# Side-chain swaps in a minibinder against RecT

The target is the bacterial recombination protein RecT.

Target sequence: MTADRMIRIVTTEIRKNPELAGCNQQSFIGSVVQCSQLGLEPGNALGHAYLLPFNKNKKNPQTGKWEVVSKDVQLIIGYRGMIDLARRSGQIVSISARTVRDGDNFHFEYGLNESLTHIPGENEDSPITHVYAVAKLKDGGIQFEVMTKNR

Starting minibinder: SLREERRRRAERILSGDDRELLYDFLRVAIFFQRAILIVSPDDAARVRVEVLQEADPSTSAEEIIERSREKIRELLQ

Backbone model:
């Protein structure tokens, strides 16, 4: 990364979020370098990575009050950035997400014999009852997560 | 530091050498990938950021998911 590119990124991020100008410069530069090392771009429309100010607080032993002792910039990897990094690991066959509606044939189990079966019905106007995502890995591993609308 | 620990985890994911960490990372990622079907993508992104601001490197994927689920439930009320 060149100094010119670093300056452009820092200037652009401060324009988007002026609080960053008050943060520790080494932490800001370090966070930008980390984005570059991971091949992530901060503040893009896709929400892959965020550079955010964090206050560090410490209790003043003389007054007993909590005080901000530093403002640091930290990299937060957004969920789309997490998907991107996982895909770039070379281990992912597919990642998908779907809604389940009332009237669908839907069953799932966790535990030692995990399973998920979903056969959509002719019910496009029915309320959503569940949402789920499935990740399939090259080694044959499968990860899925189910959420009910009420939980 | 927290920032350095998060970076090391991301690099281990990219290497593909740590299967357990990849599974934990995927569980969190697909939790949010499905959440955007019932809340806005902006709300899901905000929940992700809020949970991480409260967490430390020792916080398990299960705890991250549970805290995220609670915040999403509040949005759906």
């Amino acid at each position: 990364m060149t100094a010119d590119r670093m300056i452009r990124i820092v200037t652009t991020e401060i324009r988007k979020n002026p609080e960053l100008a008050g943060c520790n410069q080494q932490s800001f530069i370090g966070s930008v370098v980390q984005c570059s090392q991971l091949g992530l771009e901060p503040g893009n429309a896709l929400g892959h990575a965020y550079l955010l100010p964090f206050n560090k607080n410490k209790k003043n032993p003389q007054t007993g009050k909590w005080e901000v002792v530093s403002k640091d910039v930290q990299l937060i990897i957004g969920y789309r950035g997490m998907i991107d990094l996982a895909r770039r690991s070379g281990q992912i066959v597919s990642i998908s997400a779907r809604t389940v509606r009332d009237g669908d044939n839907f069953h799932f189990e966790y535990g030692l014999n995990e399973s998920l079966t979903h056969i959509p019905g002719e019910n496009e106007d029915s309320p959503i009852t569940h949402v789920y995502a499935v990740a399939k890995l090259k080694d044959g591993g499968i990860q899925f997560e189910v959420m009910t609308k009420n939980r | 530091s927290l920032r350095e620990e998060r970076r090391r985890r991301a690099e281990r994911i990219l290497s593909g050498d740590d299967r357990e960490l990849l599974y934990d990372f995927l569980r969190v990622a697909i939790f949010f990938q499905r959440a955007i079907l019932i809340v806005s993508p902006d709300d899901a992104a905000r929940v992700r950021v809020e949970v991480l601001q409260e967490a430390d490197p020792s916080t398990s994927a299960e705890e991250i998911i549970e805290r995220s689920r609670e915040k999403i439930r509040e949005l759906l009320q």

Binding was never measured; every structure and effect described here comes from a prediction model.

## Binder helices 1 and 2

R3Q+R19S is predicted to strengthen binding and becomes the working design. In helix 1, Arg3 only rests against the target's Gln34. Gln3 hydrogen-bonds to that residue and to the backbone of target Leu75, and packs against Gln74 and Leu75. In helix 2, Ser19 gives up the salt bridge that Arg19 makes with target Asp139. The new hydrogen bonds plausibly outweigh that loss, although neither swap is tested alone.

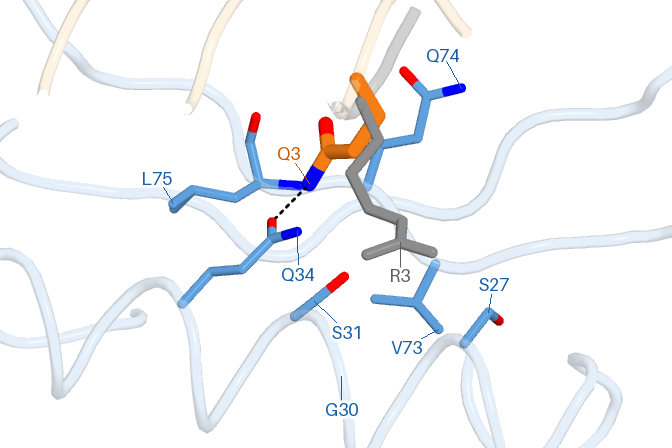
R3Q near target Gln34, Gln74 and Leu75, with the old side chain gray, the new one orange and target residues blue. Here and below, any dashes link polar atoms that lie close in one sampled model; the discussion ignores those that don't recur across predictions.

R34L, in helix 2, leaves predicted binding about the same, so the working design stands. Leucine keeps most of the arginine's packing on the target's sheet and adds Ala133, but loses Val146 and a hydrogen bond to the Glu145 backbone. The positive charge appears dispensable.

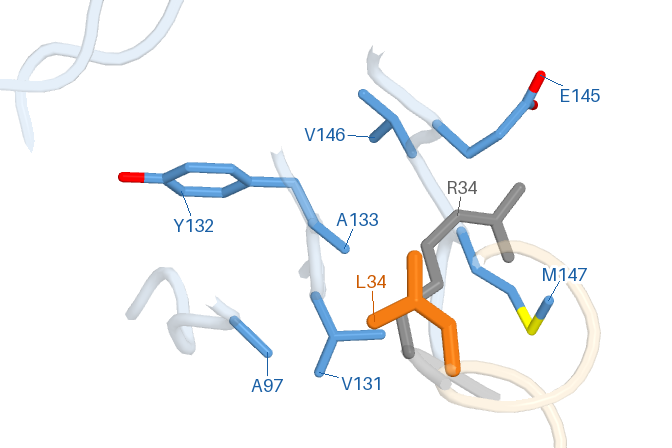
R34L with target Val131, Tyr132, Ala133, Glu145 and Met147.

With A29S+L37F, both in helix 2, the modelled interaction gets much weaker, and the binder can no longer be placed reliably. In the working design, Ala29 lies against target Met82, and Leu37 against Ala97, Arg98, Thr99 and Val131. A hydroxyl on a greasy surface or a ring too large for the leucine's site could be responsible; the pair does not distinguish them.

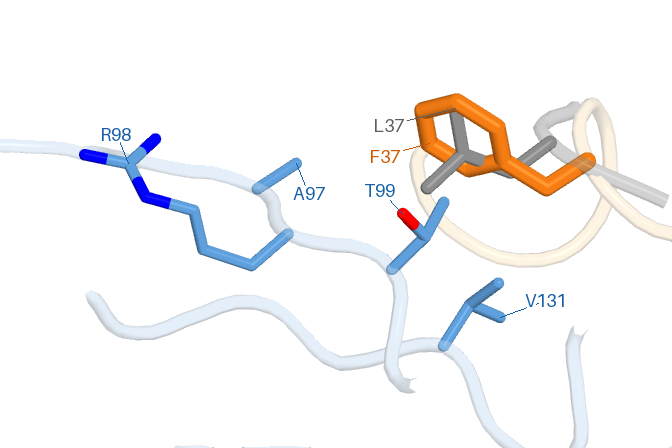
L37F with target Ala97, Arg98, Thr99 and Val131.

L14I, in helix 1, makes little predicted difference and is not kept. Leucine touches the target's Leu38, Leu85 and Arg88, whereas isoleucine reaches only Leu85. Binder Gln3 also loses its hydrogen bond to target Gln34. Hydrophobic cover for Leu85 may be all that position 14 needs to supply.

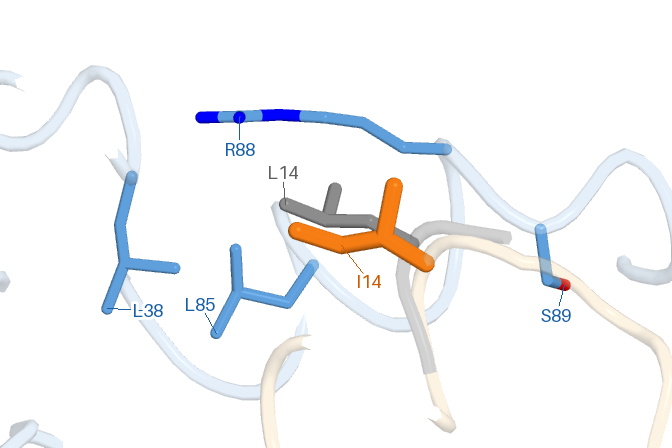
L14I with target Leu38, Leu85, Arg88 and Ser89.

## Helix 2 and the binder's C-terminal helices

I36W gives a poorer predicted binder and is dropped. Ile36, in helix 2, packs against target Tyr79, while tryptophan only grazes Tyr79 and Arg80. The large, rigid ring probably cannot settle where the compact side chain does, and new contacts from binder Phe31 and Gln33 do not compensate.

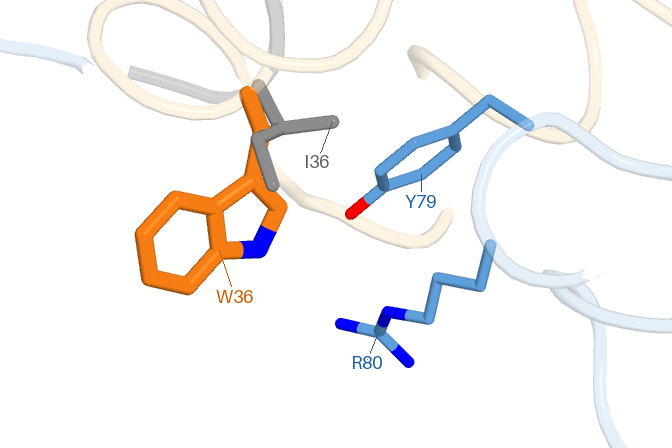
I36W with target Tyr79 and Arg80.

Y23Q, also in helix 2, leaves the modelled interaction essentially unchanged. Glutamine keeps the packing and backbone hydrogen bond with target Gln143, but loses the tyrosine's contact with Leu137 and its hydrogen bond to Asp139. Those two interactions seem to contribute little, though Tyr23 stays in the working design.

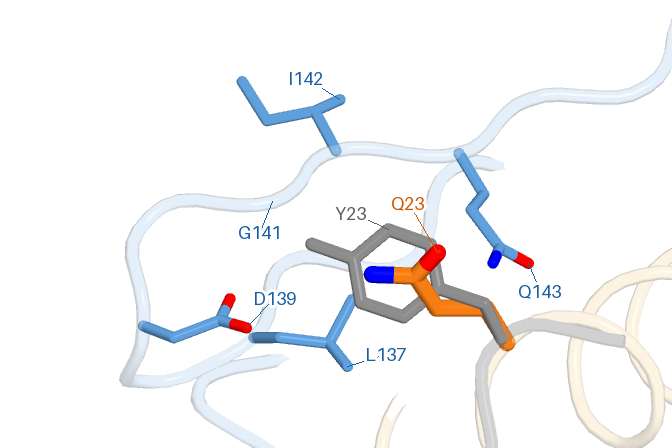
Y23Q with target Leu137, Asp139 and Gln143.

P41M is predicted to weaken binding sharply, leaving no trustworthy model of the complex, and is discarded. Pro41 makes only glancing contact with target Tyr79, so its contacts do not explain the result. It lies near the start of helix 3, where proline's rigid backbone may help set the turn from helix 2.

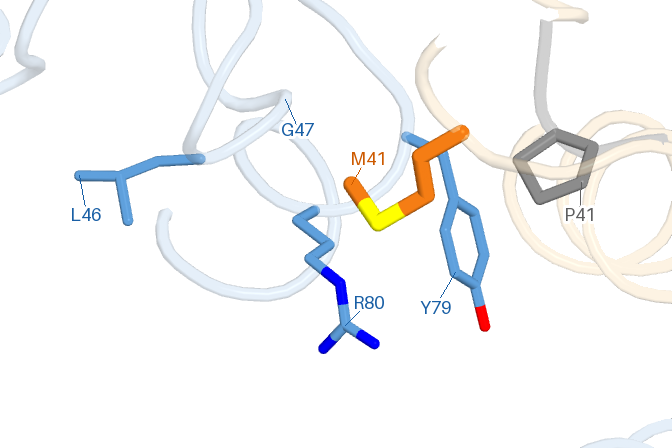
P41M with target Leu46, Gly47, Tyr79 and Arg80.

R73Y, in helix 4, is neither a better nor a poorer predicted binder, and the working design is unchanged. Arginine packs against target Arg151 and hydrogen-bonds to its backbone. Tyrosine keeps the packing, adds Met147 and hydrogen-bonds to Thr148 instead. Helix 2 meanwhile loses contact with target Phe144 and Val146, so gains and losses may cancel.

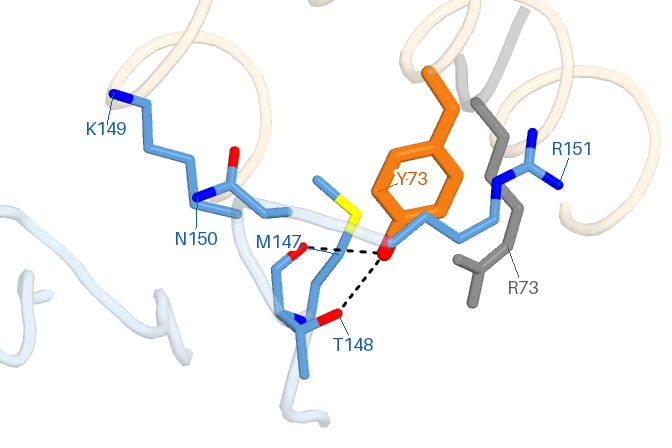
R73Y with target Met147, Thr148 and Arg151.

Back in helix 2, Y23L has no clear effect on predicted binding and is not adopted. Leucine retains only the packing on target Leu137, giving up the interactions with Asp139 and Gln143. Together with Y23Q, this suggests that position 23 accepts either a polar or a hydrophobic side chain.

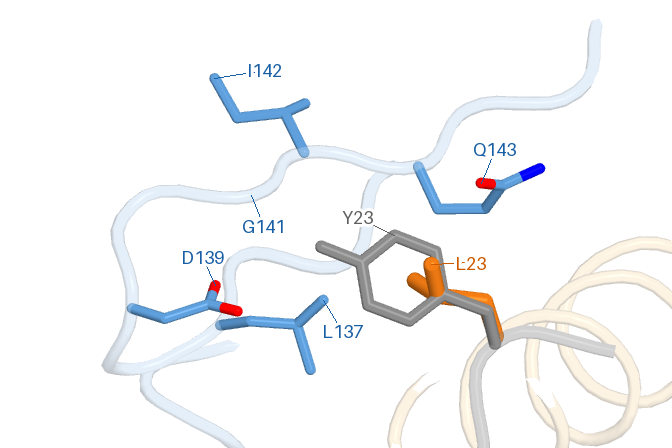
Y23L with target Leu137, Asp139 and Gln143.

## The target surface from Leu75 to Gln91

R6Q makes the modelled interaction stronger and joins the working design. In helix 1, Arg6 only brushes the target's Gln74 and Ile76. Gln6 packs against Ile76 and Ile77 and hydrogen-bonds to the backbones of Leu75 and Ile77. A glutamine amide can both donate and accept hydrogen bonds, which probably suits the exposed edge of this strand better than arginine, which only donates.

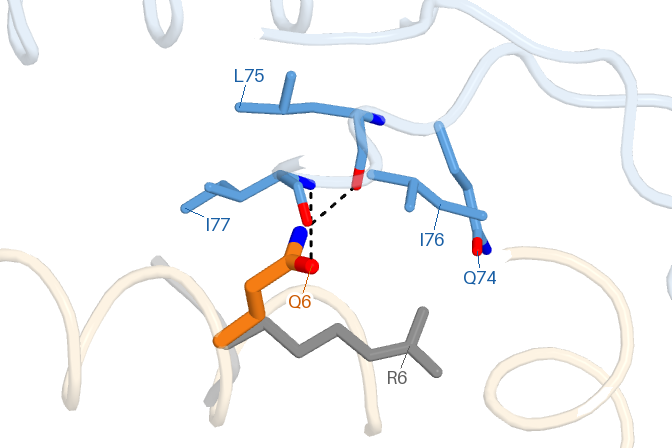
R6Q with target Gln74, Leu75, Ile76 and Ile77.

L22V is a much poorer predicted binder, so Leu22 stays. From helix 2, the leucine spans target Ala86, Gln91 and Leu137, while valine reaches only Gln91. Nearby, binder Leu26 loses Ala86 and picks up Ile95. The shorter side chain likely leaves a hydrophobic pocket underfilled, and valine is also less suited to a helix.

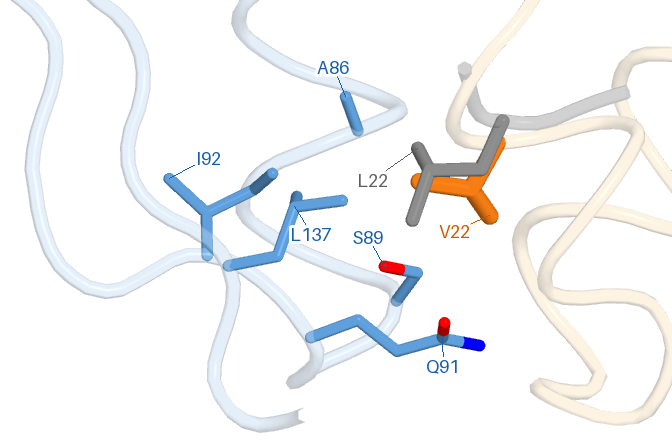
L22V with target Ala86, Gln91 and Leu137.

V28Y, further along helix 2, is predicted to weaken binding greatly and is set aside. Both side chains pack against target Met82, so the contacts offer no clear explanation. The bulky ring may crowd the interface or the binder's own helices.

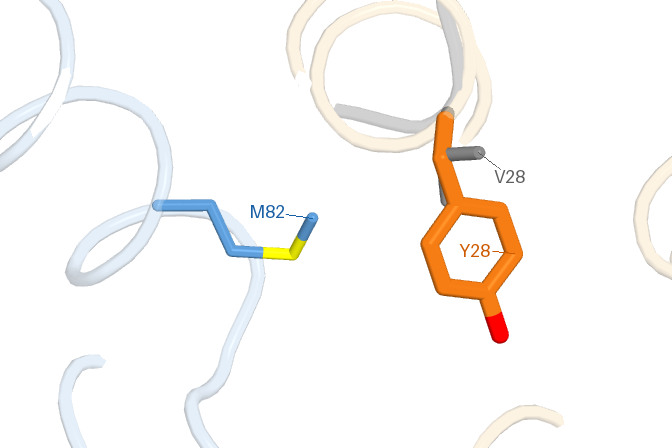
V28Y with target Met82.

With F25Y+L26F, the modelled interaction becomes far weaker and no dependable binding position emerges; neither swap is kept. These helix 2 residues normally cover a hydrophobic patch, Phe25 on target Met82 and Leu85, and Leu26 on Ala86, Ile92 and Leu137. Burying a hydroxyl, overfilling the leucine's pocket or both could account for the loss.

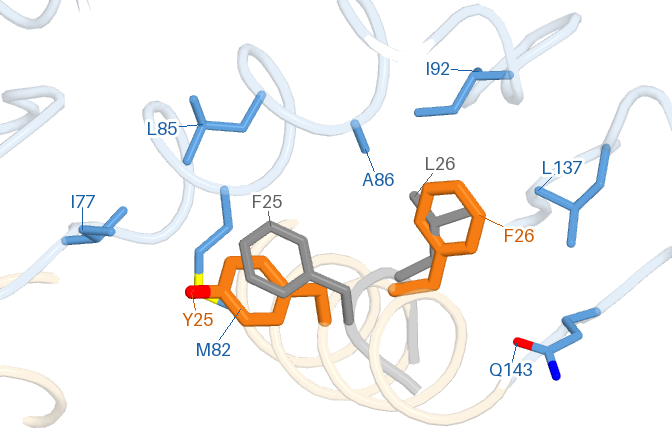
F25Y+L26F with target Met82, Leu85, Ala86, Ile92 and Leu137.

F25A also gives a far poorer predicted binder and is dropped. Alanine loses target Leu85 and scarcely reaches Met82, and binder Arg48 loses its own contact with Met82. This single swap points to the phenylalanine ring as an anchor, probably because it covers both hydrophobic side chains at once.

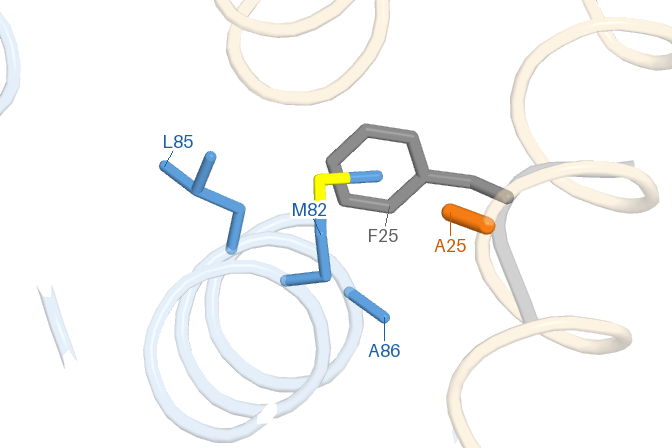
F25A with target Met82, Leu85 and Ala86.

## Helix 2 and the target's sheet

F25L+R34Y is predicted to weaken binding, and the working design stands. Leu25 keeps target Met82 but not Leu85, which binder Ile13 also loses, and Gln6 no longer bonds to the target's Ile77 backbone. Tyr34 keeps the arginine's contacts on the sheet and adds Ala133. Uncovering Leu85 is a plausible cause, consistent with F25A, but the tyrosine's part cannot be separated.

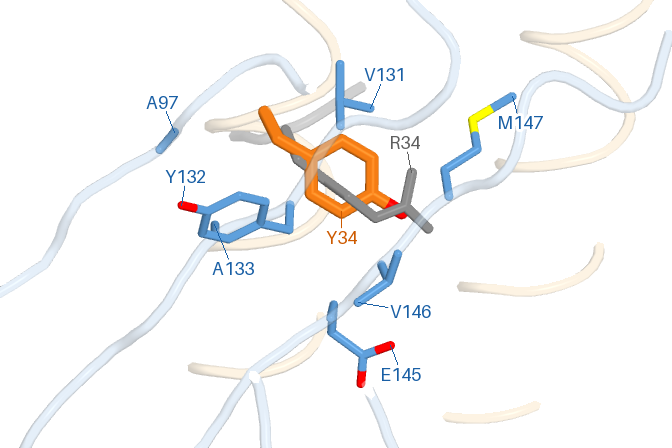
R34Y with target Val131, Tyr132, Ala133, Glu145 and Met147.

R34A yields a better predicted binder and is carried forward. Alanine sits against target Val131, Tyr132 and Ala133, giving up the arginine's contacts with Glu145, Val146 and Met147. Other binder residues engage that surface: Phe31 gains Glu145, Arg69 gains Met147 and Leu76 gains Lys149. A small side chain may let helices 2 and 4 seat more closely, which would fit the lack of improvement in the leucine and tyrosine variants.

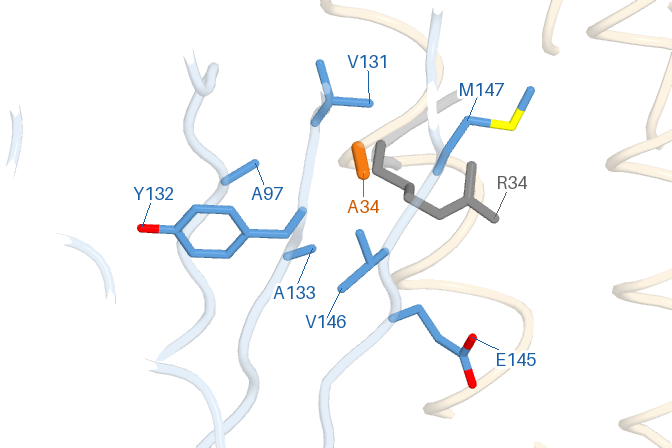
R34A with target Val131, Tyr132, Ala133, Glu145 and Met147.

## The complete interface

The best design overall is R3Q+R6Q+R19S+R34A. It is a much better predicted binder than the starting design, and its interface is modelled with confidence.

Final sequence: SLQEEQRRRAERILSGDDSELLYDFLRVAIFFQAAILIVSPDDAARVRVEVLQEADPSTSAEEIIERSREKIRELLQ

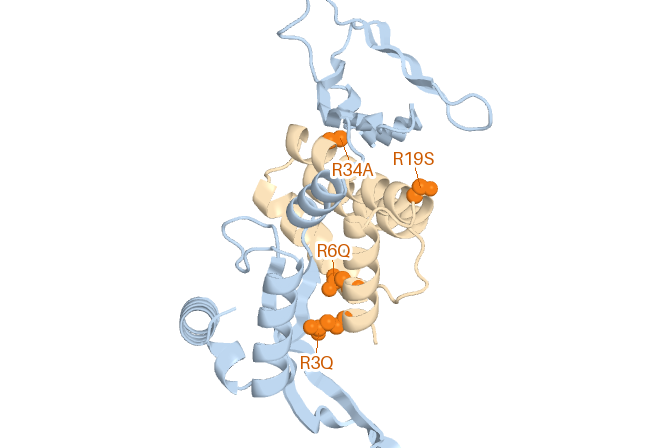
The final complex, with RecT pale blue, the binder pale orange and the side chains that differ from the start as orange spheres.

The predictions favor a binder whose helix 2 lays closely fitted hydrophobic side chains on RecT. Phe25 covers target Met82 and Leu85, Leu22 reaches Ala86 and Leu137, and the compact Val28 and Ile36 meet Met82 and Tyr79. Leu26, Ala29 and Leu37 also line this face, although the evidence for keeping them comes only from paired swaps. Against the target's Val131 to Ala133, binder position 34 does best as alanine.

Along the target strand from Gln74 to Ile77, the models prefer neutral amides that can hydrogen-bond to the backbone. Glutamine is clearly supported at binder position 6, and more tentatively at position 3. Positions 14, 23 and 73 tolerate the alternatives tried, and the salt bridge from position 19 appears unnecessary. The predictions argue against shrinking Leu22 or Phe25, placing large aromatic rings at positions 28 or 36, and replacing Pro41, which matters despite making almost no contact with the target.